# Reading an antibody interface with acetolactate synthase

The starting design is an antibody Fv that sits against a largely helical face of the acetolactate synthase small subunit from Brevibacillus. All structures and binding effects here are computed, not measured.

Target: MNEQTIQMMVVNHPATFIRILGVYSRRGIRIDRMSINRADQQHLSNVRITVQCDSSMIDQLIKQLAKQIDVINVFKCSDRNIASKNNNQTKE

Starting design: VH: QVQLVQSGAEVKKPGASVKVSCKGSGYIFKNYNVHWVRQAPGQRLEWIGEIVPKINSKTYNQKFKGRVTLTVDISASTAYMELSSLRSEDTAVYYCARDMDDDDGLEIWGQGTLVTVSS VL: DVVMTQSPLSLPVTPGEPASISCRSSQSLTAFGGDSLLNWYLQKPGQSPQLLIYGASNRFSGVPDRFSGSGSGTDFTLKISRVEAEDVGVYYCMQTYSITNTFGQGTKVEIK

A model of the two together, with the target as the first chain:
């Protein structure tokens, strides 16, 4: 069991978040954190959901989230690229 | 009318490969996952694998590891299953199936494709 | 892999009588607070399988209400309250809890 974060770009319709949460609920996965932030594009939002699960369970979630009609993309988050990007900014 | 239509029956020799197609119609192809299931004569249903078209993600039954390849052509609304290094025990009816909107039940099934492997 | 075991494997029935099919899994298909990820299918003679029950107990659209599913954890049951002649065929349970799905052996229901 590891802490895992999934990020999605979604179309922000009224029922979108209920459908997303249903995927987690049907599999009995407790959500530790959830954030919803409007994207620059109209009607789109970035959704981040953090859970405790192993790698096979996270892959199963991603499969089910990908088929939701209002989910444009979905991926597992990685922390390492943030540090590399910050170093590049200091030299400019 | 949501449906899955599979390619026709095939007769193959041991060691050959077969590629079965599964064309979906009446729905948005990339929004549903496609499963492949086979049934040898008189035997149980056997799950082969799943492909997720929107992200091109694939999962295979370990029994078929290295011999099965699942692909999709989203623009043609078609899924493919290729099975290589065929053996006589691969003689079976091969089905494609699509899952439900909000659950993982296999709601829509193709008509099946008989693959016969004989010398 | 999760092993699915059905019983009985053969079930001769008289029309109008009830029938019951058991499906047992080698591990729990139910997470705390979640659904039971078990589906039931019927394969009539010469046909593709058709979905009957999803989530252990939810009747798929168009399936007659004489079919019902129940159970949780590792023990699941499909019941037919009054068998009709059109209900003959092979019944399969299938788990979708694991990323690698598995079917039971099948239960052949036939008219006695």
């Amino acid at each position: 069991m590891n802490e895992q974060t999934i990020q999605m770009m979604v179309v922000n319709h009224p029922a979108t978040f209920i459908r997303i949460l249903g995927v987690y609920s049907r599999r009995g996965i407790r959500i530790d954190r959830m954030s919803i932030n409007r994207a620059d594009q109209q009607h789109l939002s970035n959704v981040r959901i953090t859970v405790q699960c192993d790698s096979s369970m996270i892959d199963q979630l991603i499969k089910q989230l990908a088929k939701q009609i209002d989910v444009i993309n979905v991926f597992k988050c990685s922390d390492r690229n943030i540090a590399s990007k910050n170093n590049n900014q200091t030299k400019e | 009318q949501v449906q899955l239509v599979q390619s026709g029956a095939e007769v193959k020799k041991p060691g050959a490969s077969v590629k079965v197609s599964c064309k979906g119609s009446g729905y948005i192809f990339k929004n549903y996952n496609v499963h492949w299931v086979r049934q040898a004569p008189g035997q149980r249903l056997e799950w082969i694998g799943e492909i997720v078209p929107k992200i091109n993600s694939k999962t295979y039954n370990q029994k078929f590891k290295g011999r099965v390849t699942l692909t999709v052509d989203i623009s043609a609304s078609t899924a493919y299953m290729e099975l290589s290094s065929l053996r006589s025990e691969d003689t079976a009816v091969y089905y494609c199936a699509r899952d439900m909107d909000d659950d993982d039940g296999l709601e829509i099934w193709g008509q099946g494709t008989l693959v016969t492997v004989s010398s | 892999d999760v092993v699915m075991t059905q019983s009985p494997l053969s079930l001769p029935v008289t029309p109008g009588e009830p029938a019951s099919i058991s499906c047992r899994s080698s591990q729990s298909l139910t997470a705390f607070g979640g659904d039971s990820l078990l589906n039931w299918y019927l394969q009539k003679p010469g046909q593709s399988p058709q979905l009957l029950i999803y989530g252990a107990s939810n009747r798929f659209s168009g399936v007659p209400d004489r079919f019902s599913g129940s159970g949780s954890g590792t023990d699941f049951t499909l019941k037919i309250s009054r068998v009709e002649a059109e209900d003959v065929g092979v019944y399969y349970c299938m788990q979708t809890y694991s990323i690698t799905n598995t079917f039971g052996q099948g239960t052949k229901v036939e008219i006695k």

H: and L: mark the binder's heavy and light chains, each numbered sequentially. Residues without a prefix belong to the target.

The heavy chain forms salt bridges from H:E50 to K63, H:D99 to K67 and H:D104 to R27, while H:K54 and H:I55 rest against A66. The light chain meets R26, R27, D59, Q60 and K63. Each mutant is compared with the reference, the best design so far.

## H:N33->D and L:Y97->P

What do an acid in CDR-H1 and a proline in CDR-L3 do?

Prediction: Binding is much weaker. In the reference, H:N33 lies against K67, and L:Y97 grazes R27, M57 and Q60. The mutant cannot be placed reliably. Proline may distort its loop, but neither mutation is tested alone.

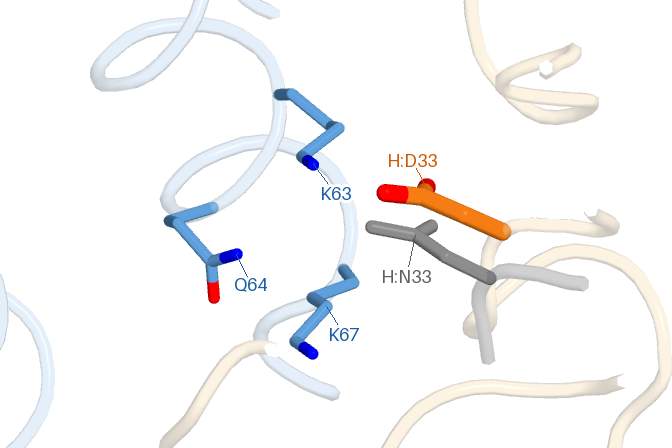
H:N33->D near K63, Q64 and K67, with the old side chain gray, the new one orange and target residues blue. The close-ups each come from a single predicted structure, whose polar contacts are dashed; the text follows the consensus of the predictions, so the two can differ.

## H:E50->L and L:I99->V

How do leucine and valine fare beside K63?

Prediction: Binding is greatly reduced, with no dependable pose. Leucine cannot form the salt bridge of H:E50 to K63, a plausible cost. Valine also shortens L:I99, which touches D59 and K63.

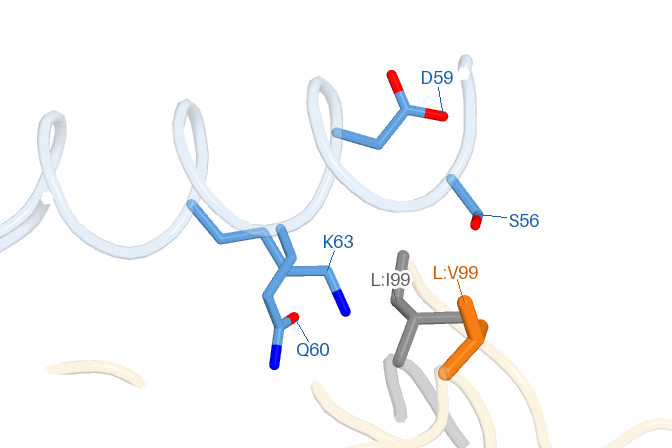
L:I99->V, overlaid on the reference pose near S56, D59, Q60 and K63.

## H:I55->F

What follows from an aromatic ring in CDR-H2?

Prediction: Binding is far weaker. H:I55 nestles against A66, where a ring may be too bulky, though the mutant's placement is too uncertain to show this.

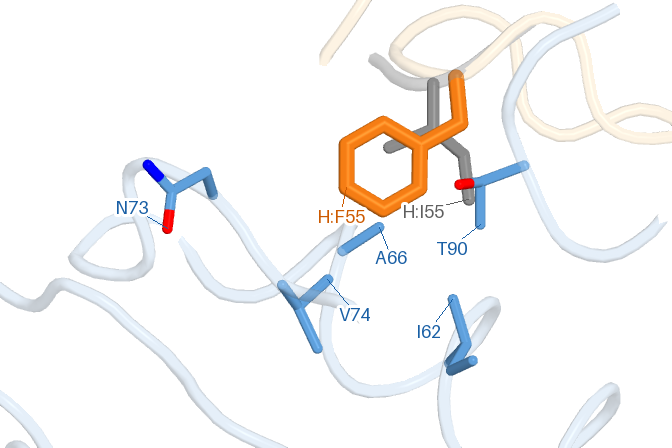
H:I55->F near I62, A66, N73 and V74.

## H:V52->L and L:F32->V

What if one hydrophobic side chain grows and another shrinks?

Prediction: The pair is expected to weaken binding sharply. In the reference, H:V52 contacts K63 and L:F32 brushes G28. No clear pose emerges, so crowding at K63 is only a possibility.

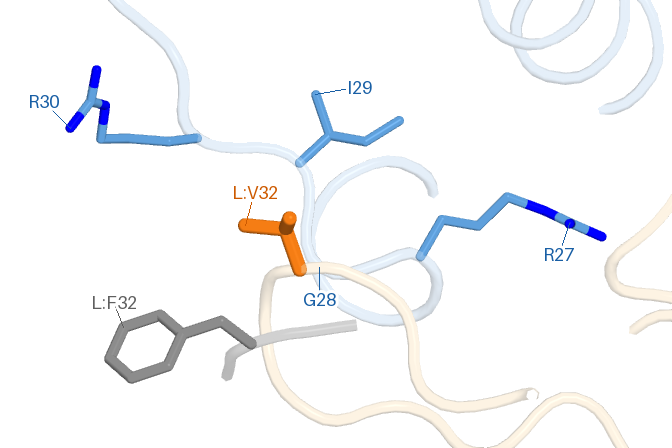
L:F32->V, overlaid on the reference pose near R27, G28, I29 and R30.

## H:I55->M

How does a flexible methionine compare with isoleucine?

Prediction: Binding is greatly reduced, and the pose is unresolved. Since phenylalanine also fares poorly, the spot beside A66 seems to need a particular shape as well as hydrophobicity.

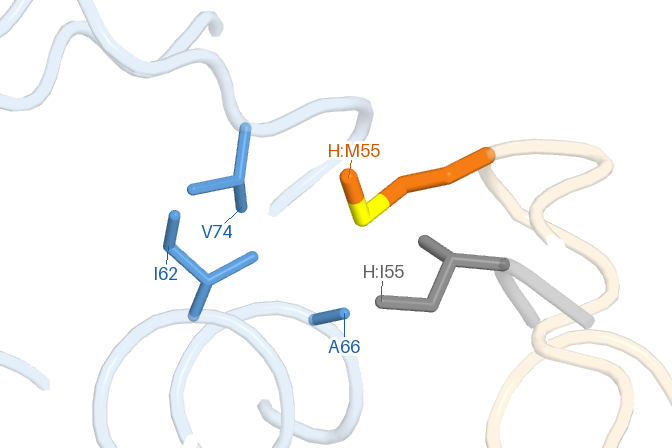
H:I55->M near I62, A66 and V74.

## L:L37->E and L:I99->D

What happens when two light-chain hydrophobic residues become acids?

Prediction: Binding is essentially unchanged. L:E37 gives up leucine's contact with R27, L:D99 sits near the like-charged D59, and H:D104 loses its salt bridge. New packing of H:D102 against R26, and of L:F32 against M1 and M57, may compensate. The starting design remains the reference.

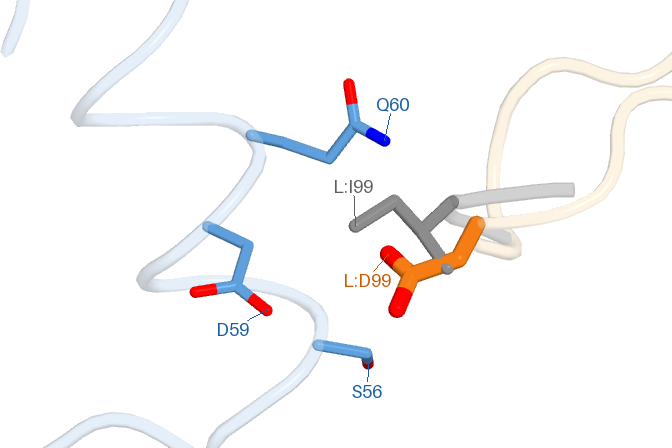
L:I99->D near S56, D59 and Q60, with the reference overlaid on the new pose.

## H:D99->Y

Can tyrosine stand in for this CDR-H3 aspartate?

Prediction: Binding is much weaker, with no trustworthy pose. H:D99 pairs with the positive charge of K67, which a bulky, neutral ring probably serves poorly.

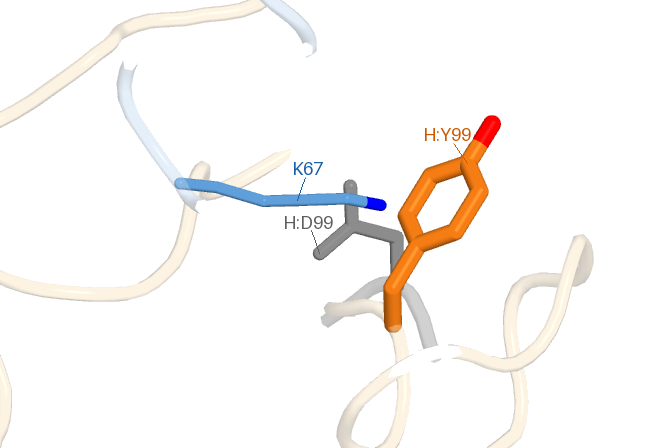
H:D99->Y, overlaid on the reference pose beside K67.

## H:M100->V and L:D35->R

Do side chains matter where the backbone makes the contact?

Prediction: Binding is sharply reduced. The reference has backbone hydrogen bonds from H:M100 to K67 and from L:D35 to R26, while the mutant has no settled placement. Arginine may be repelled by R26 and R27, or valine may reshape CDR-H3.

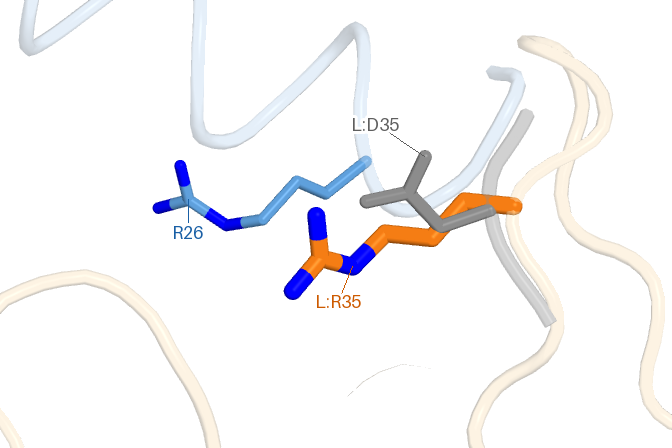
L:D35->R, overlaid on the reference pose beside R26.

## L:D35->I

What does isoleucine do at the same CDR-L1 position?

Prediction: Binding is improved. L:I35 trades the backbone bond with R26 for packing against R27, whose hydrocarbon stem plausibly suits it. The pose shifts: H:D102 gains a salt bridge to R26 and H:D101 a backbone bond to K67, while H:V52 leaves K63, and H:D104 and L:L37 lose their hold on R27. This mutant becomes the reference.

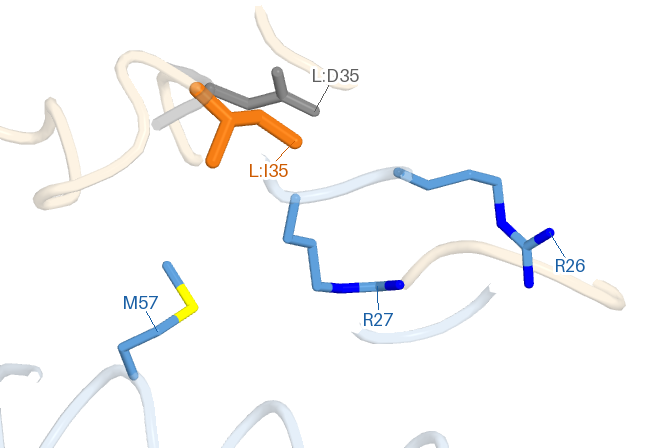
L:D35->I near R26, R27 and M57, with the previous binder overlaid on the new pose.

## L:T96->D

How is an acid received beside Q60?

Prediction: Binding is far weaker. The backbone bond to Q60 survives and H:D104 regains R27, but L:A31 loses its packing with M57 and L:Y97 its hydrogen bond to D54. These mixed changes do not clearly explain so large a drop.

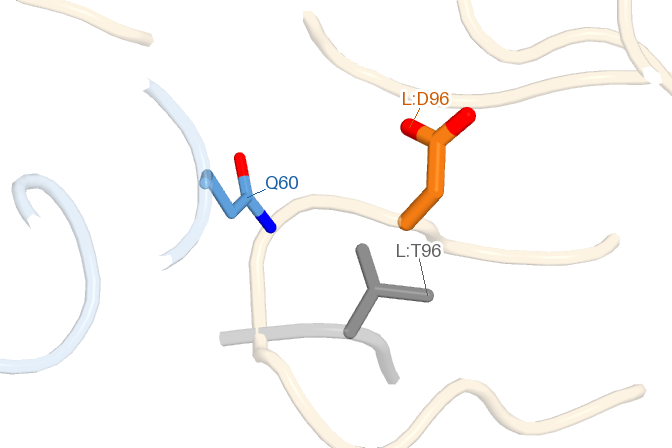
L:T96->D beside Q60.

## H:D104->K

What does reversing this CDR-H3 charge do?

Prediction: Binding is greatly reduced, and no reliable pose is found. H:D104 only skims Q60 and Q64, so the cause may be longer-range repulsion between lysine and this basic surface.

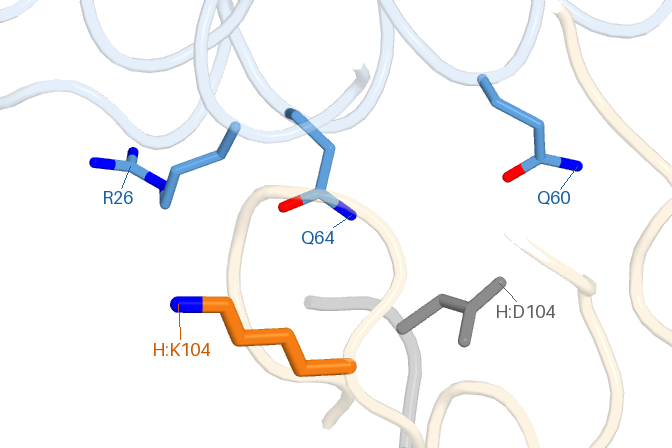
H:D104->K, overlaid on the reference pose near R26, Q60 and Q64.

## H:D101->S and L:I99->Y

What about serine in CDR-H3 with tyrosine in CDR-L3?

Prediction: Binding is about the same. H:S101 loses the backbone bond to K67, while L:Y99 keeps the D59 contact and adds S56. With extra packing elsewhere, gains and losses may cancel. Neither mutation is kept.

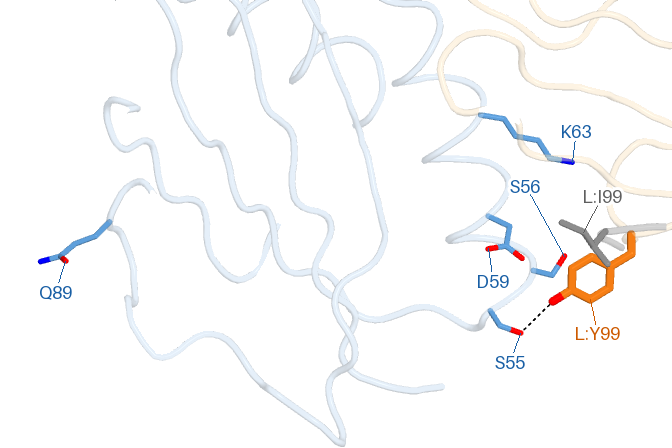
L:I99->Y near S55, S56, D59 and K63.

## H:D102->R and L:F32->M

How do arginine in CDR-H3 and methionine in CDR-L1 combine?

Prediction: Binding is reduced. H:R102 still touches R26, but the salt bridge gives way to like charges near R19 and R26, the likeliest cause. L:M32 contacts M1 just as phenylalanine does.

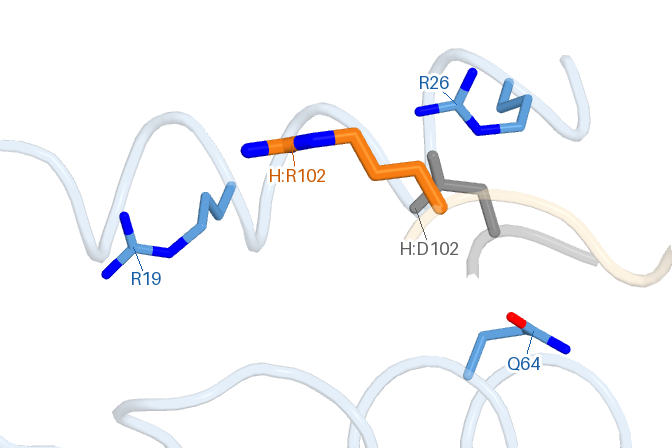
H:D102->R near R19, R26 and Q64.

## L:F32->M and L:I99->Q

What if that methionine comes with a glutamine in CDR-L3?

Prediction: Binding is stronger. L:M32 stays against M1, and L:Q99 hydrogen-bonds to D59 where isoleucine only packs. A polar partner may suit that acid better, though the two effects are not separated. Both mutations enter the reference.

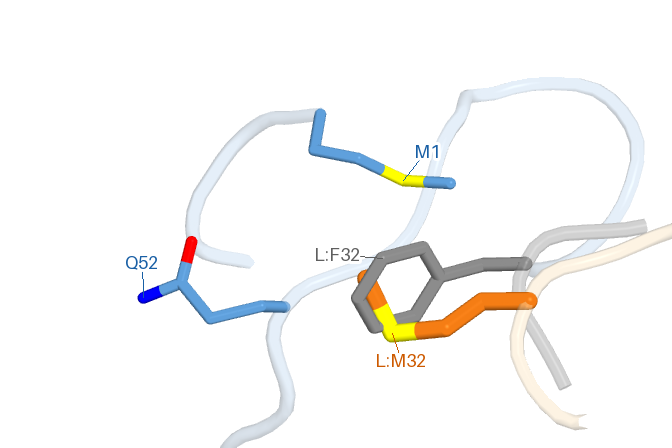
L:F32->M near M1 and Q52.

## H:D103->E and L:T96->K

What comes of a longer acid and a new lysine?

Prediction: Together they are expected to weaken binding greatly. H:E103 retains the backbone bond to K67, but L:K96 loses the one to Q60. Added contacts from H:K54 to I72 and H:D104 to R27 apparently fail to compensate.

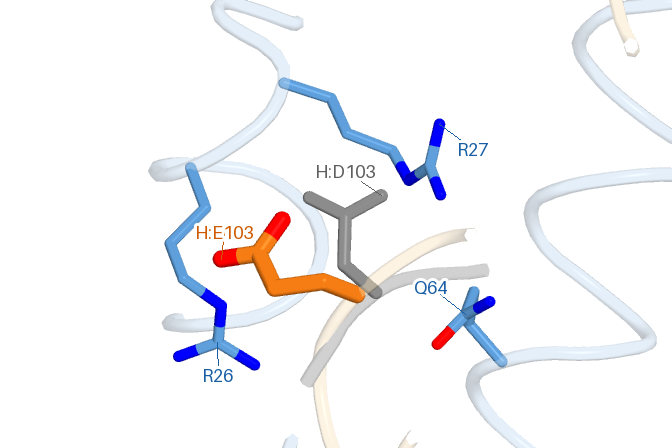
H:D103->E near R26, R27 and Q64.

## L:M32->P and L:Q99->G

How do proline and glycine fare in place of two long side chains?

Prediction: The pair is expected to strengthen binding. L:P32 only grazes M1, R27 and G28, and L:G99 exchanges the D59 hydrogen bond for a backbone bond to K63. H:D102 adds a backbone bond to R26, and L:Y97 settles against M57. The loops may fit better, although neither mutation can take sole credit. Both are carried forward.

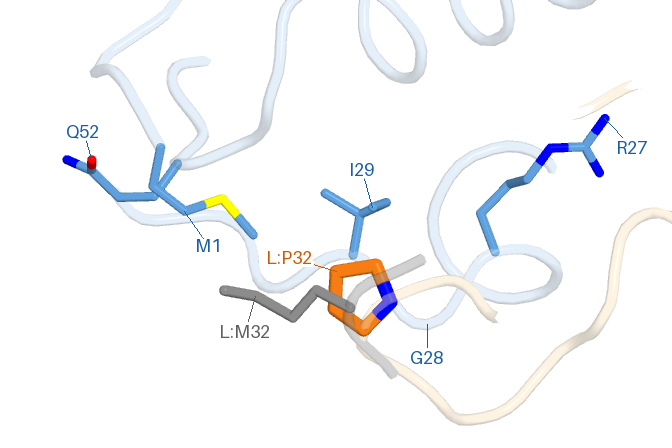
L:M32->P near M1, R27, G28, I29 and Q52.

## H:I55->V

What difference does one carbon fewer make?

Prediction: Binding is weaker. H:I55 touches both A66 and V74, whereas valine scarcely reaches N73 and V74, suggesting it is too short. H:T59 also loses its hydrogen bond to K63.

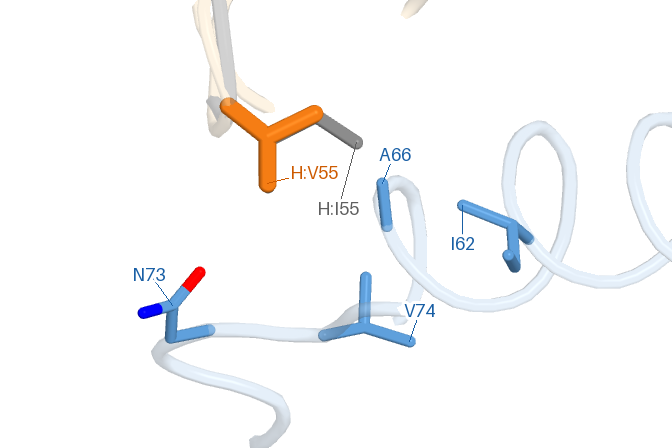
H:I55->V near I62, A66, N73 and V74.

## H:I55->V and L:Y97->H

What happens when histidine in CDR-L3 accompanies that valine?

Prediction: Binding is reduced. Valine again loses its packing, and L:H97 swaps tyrosine's contacts with D54 and M57 for a backbone bond to Q60. L:A31 and L:P32 now meet M57. Valine alone also lowers predicted binding, so histidine's share is unclear.

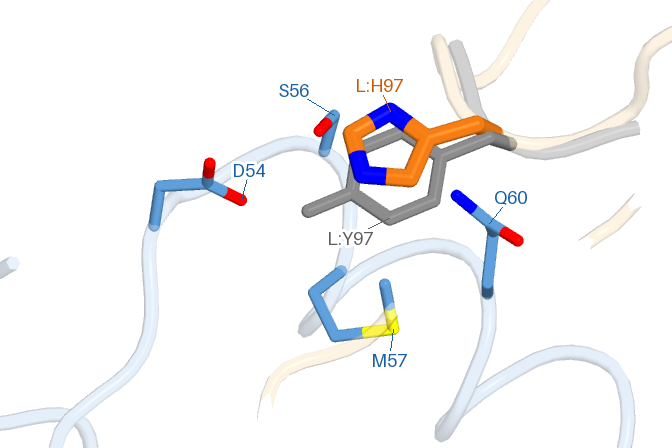
L:Y97->H near D54, S56, M57 and Q60.

## What the target asks of a binder

The best design carries L:F32->P, L:D35->I and L:I99->G, and its predicted binding is much stronger than that of the start.

Final design: VH: QVQLVQSGAEVKKPGASVKVSCKGSGYIFKNYNVHWVRQAPGQRLEWIGEIVPKINSKTYNQKFKGRVTLTVDISASTAYMELSSLRSEDTAVYYCARDMDDDDGLEIWGQGTLVTVSS VL: DVVMTQSPLSLPVTPGEPASISCRSSQSLTAPGGISLLNWYLQKPGQSPQLLIYGASNRFSGVPDRFSGSGSGTDFTLKISRVEAEDVGVYYCMQTYSGTNTFGQGTKVEIK

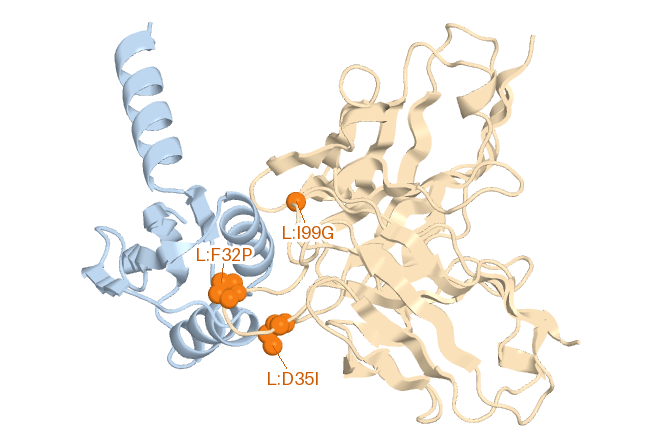
The final complex, with the target pale blue, the binder pale orange and side chains that differ from the start as orange spheres.

The predictions favor acids at H:E50 and H:D99 to pair with K63 and K67, supported by backbone hydrogen bonds from CDR-H3. Nearby, H:K54 bonds to the target's backbone, and H:I55 suits the A66 and V74 patch better than phenylalanine, methionine or valine.

On the light chain, they favor hydrophobic L:I35 against R27, L:T96 beside Q60, and L:Y97 reaching D54 and M57. Compact L:P32 and L:G99 are favored as a pair.

They disfavor removing the acids that meet the lysines, placing a charge at L:T96, and adding positive side chains near R26 and R27, though several of these lessons rest on paired mutations.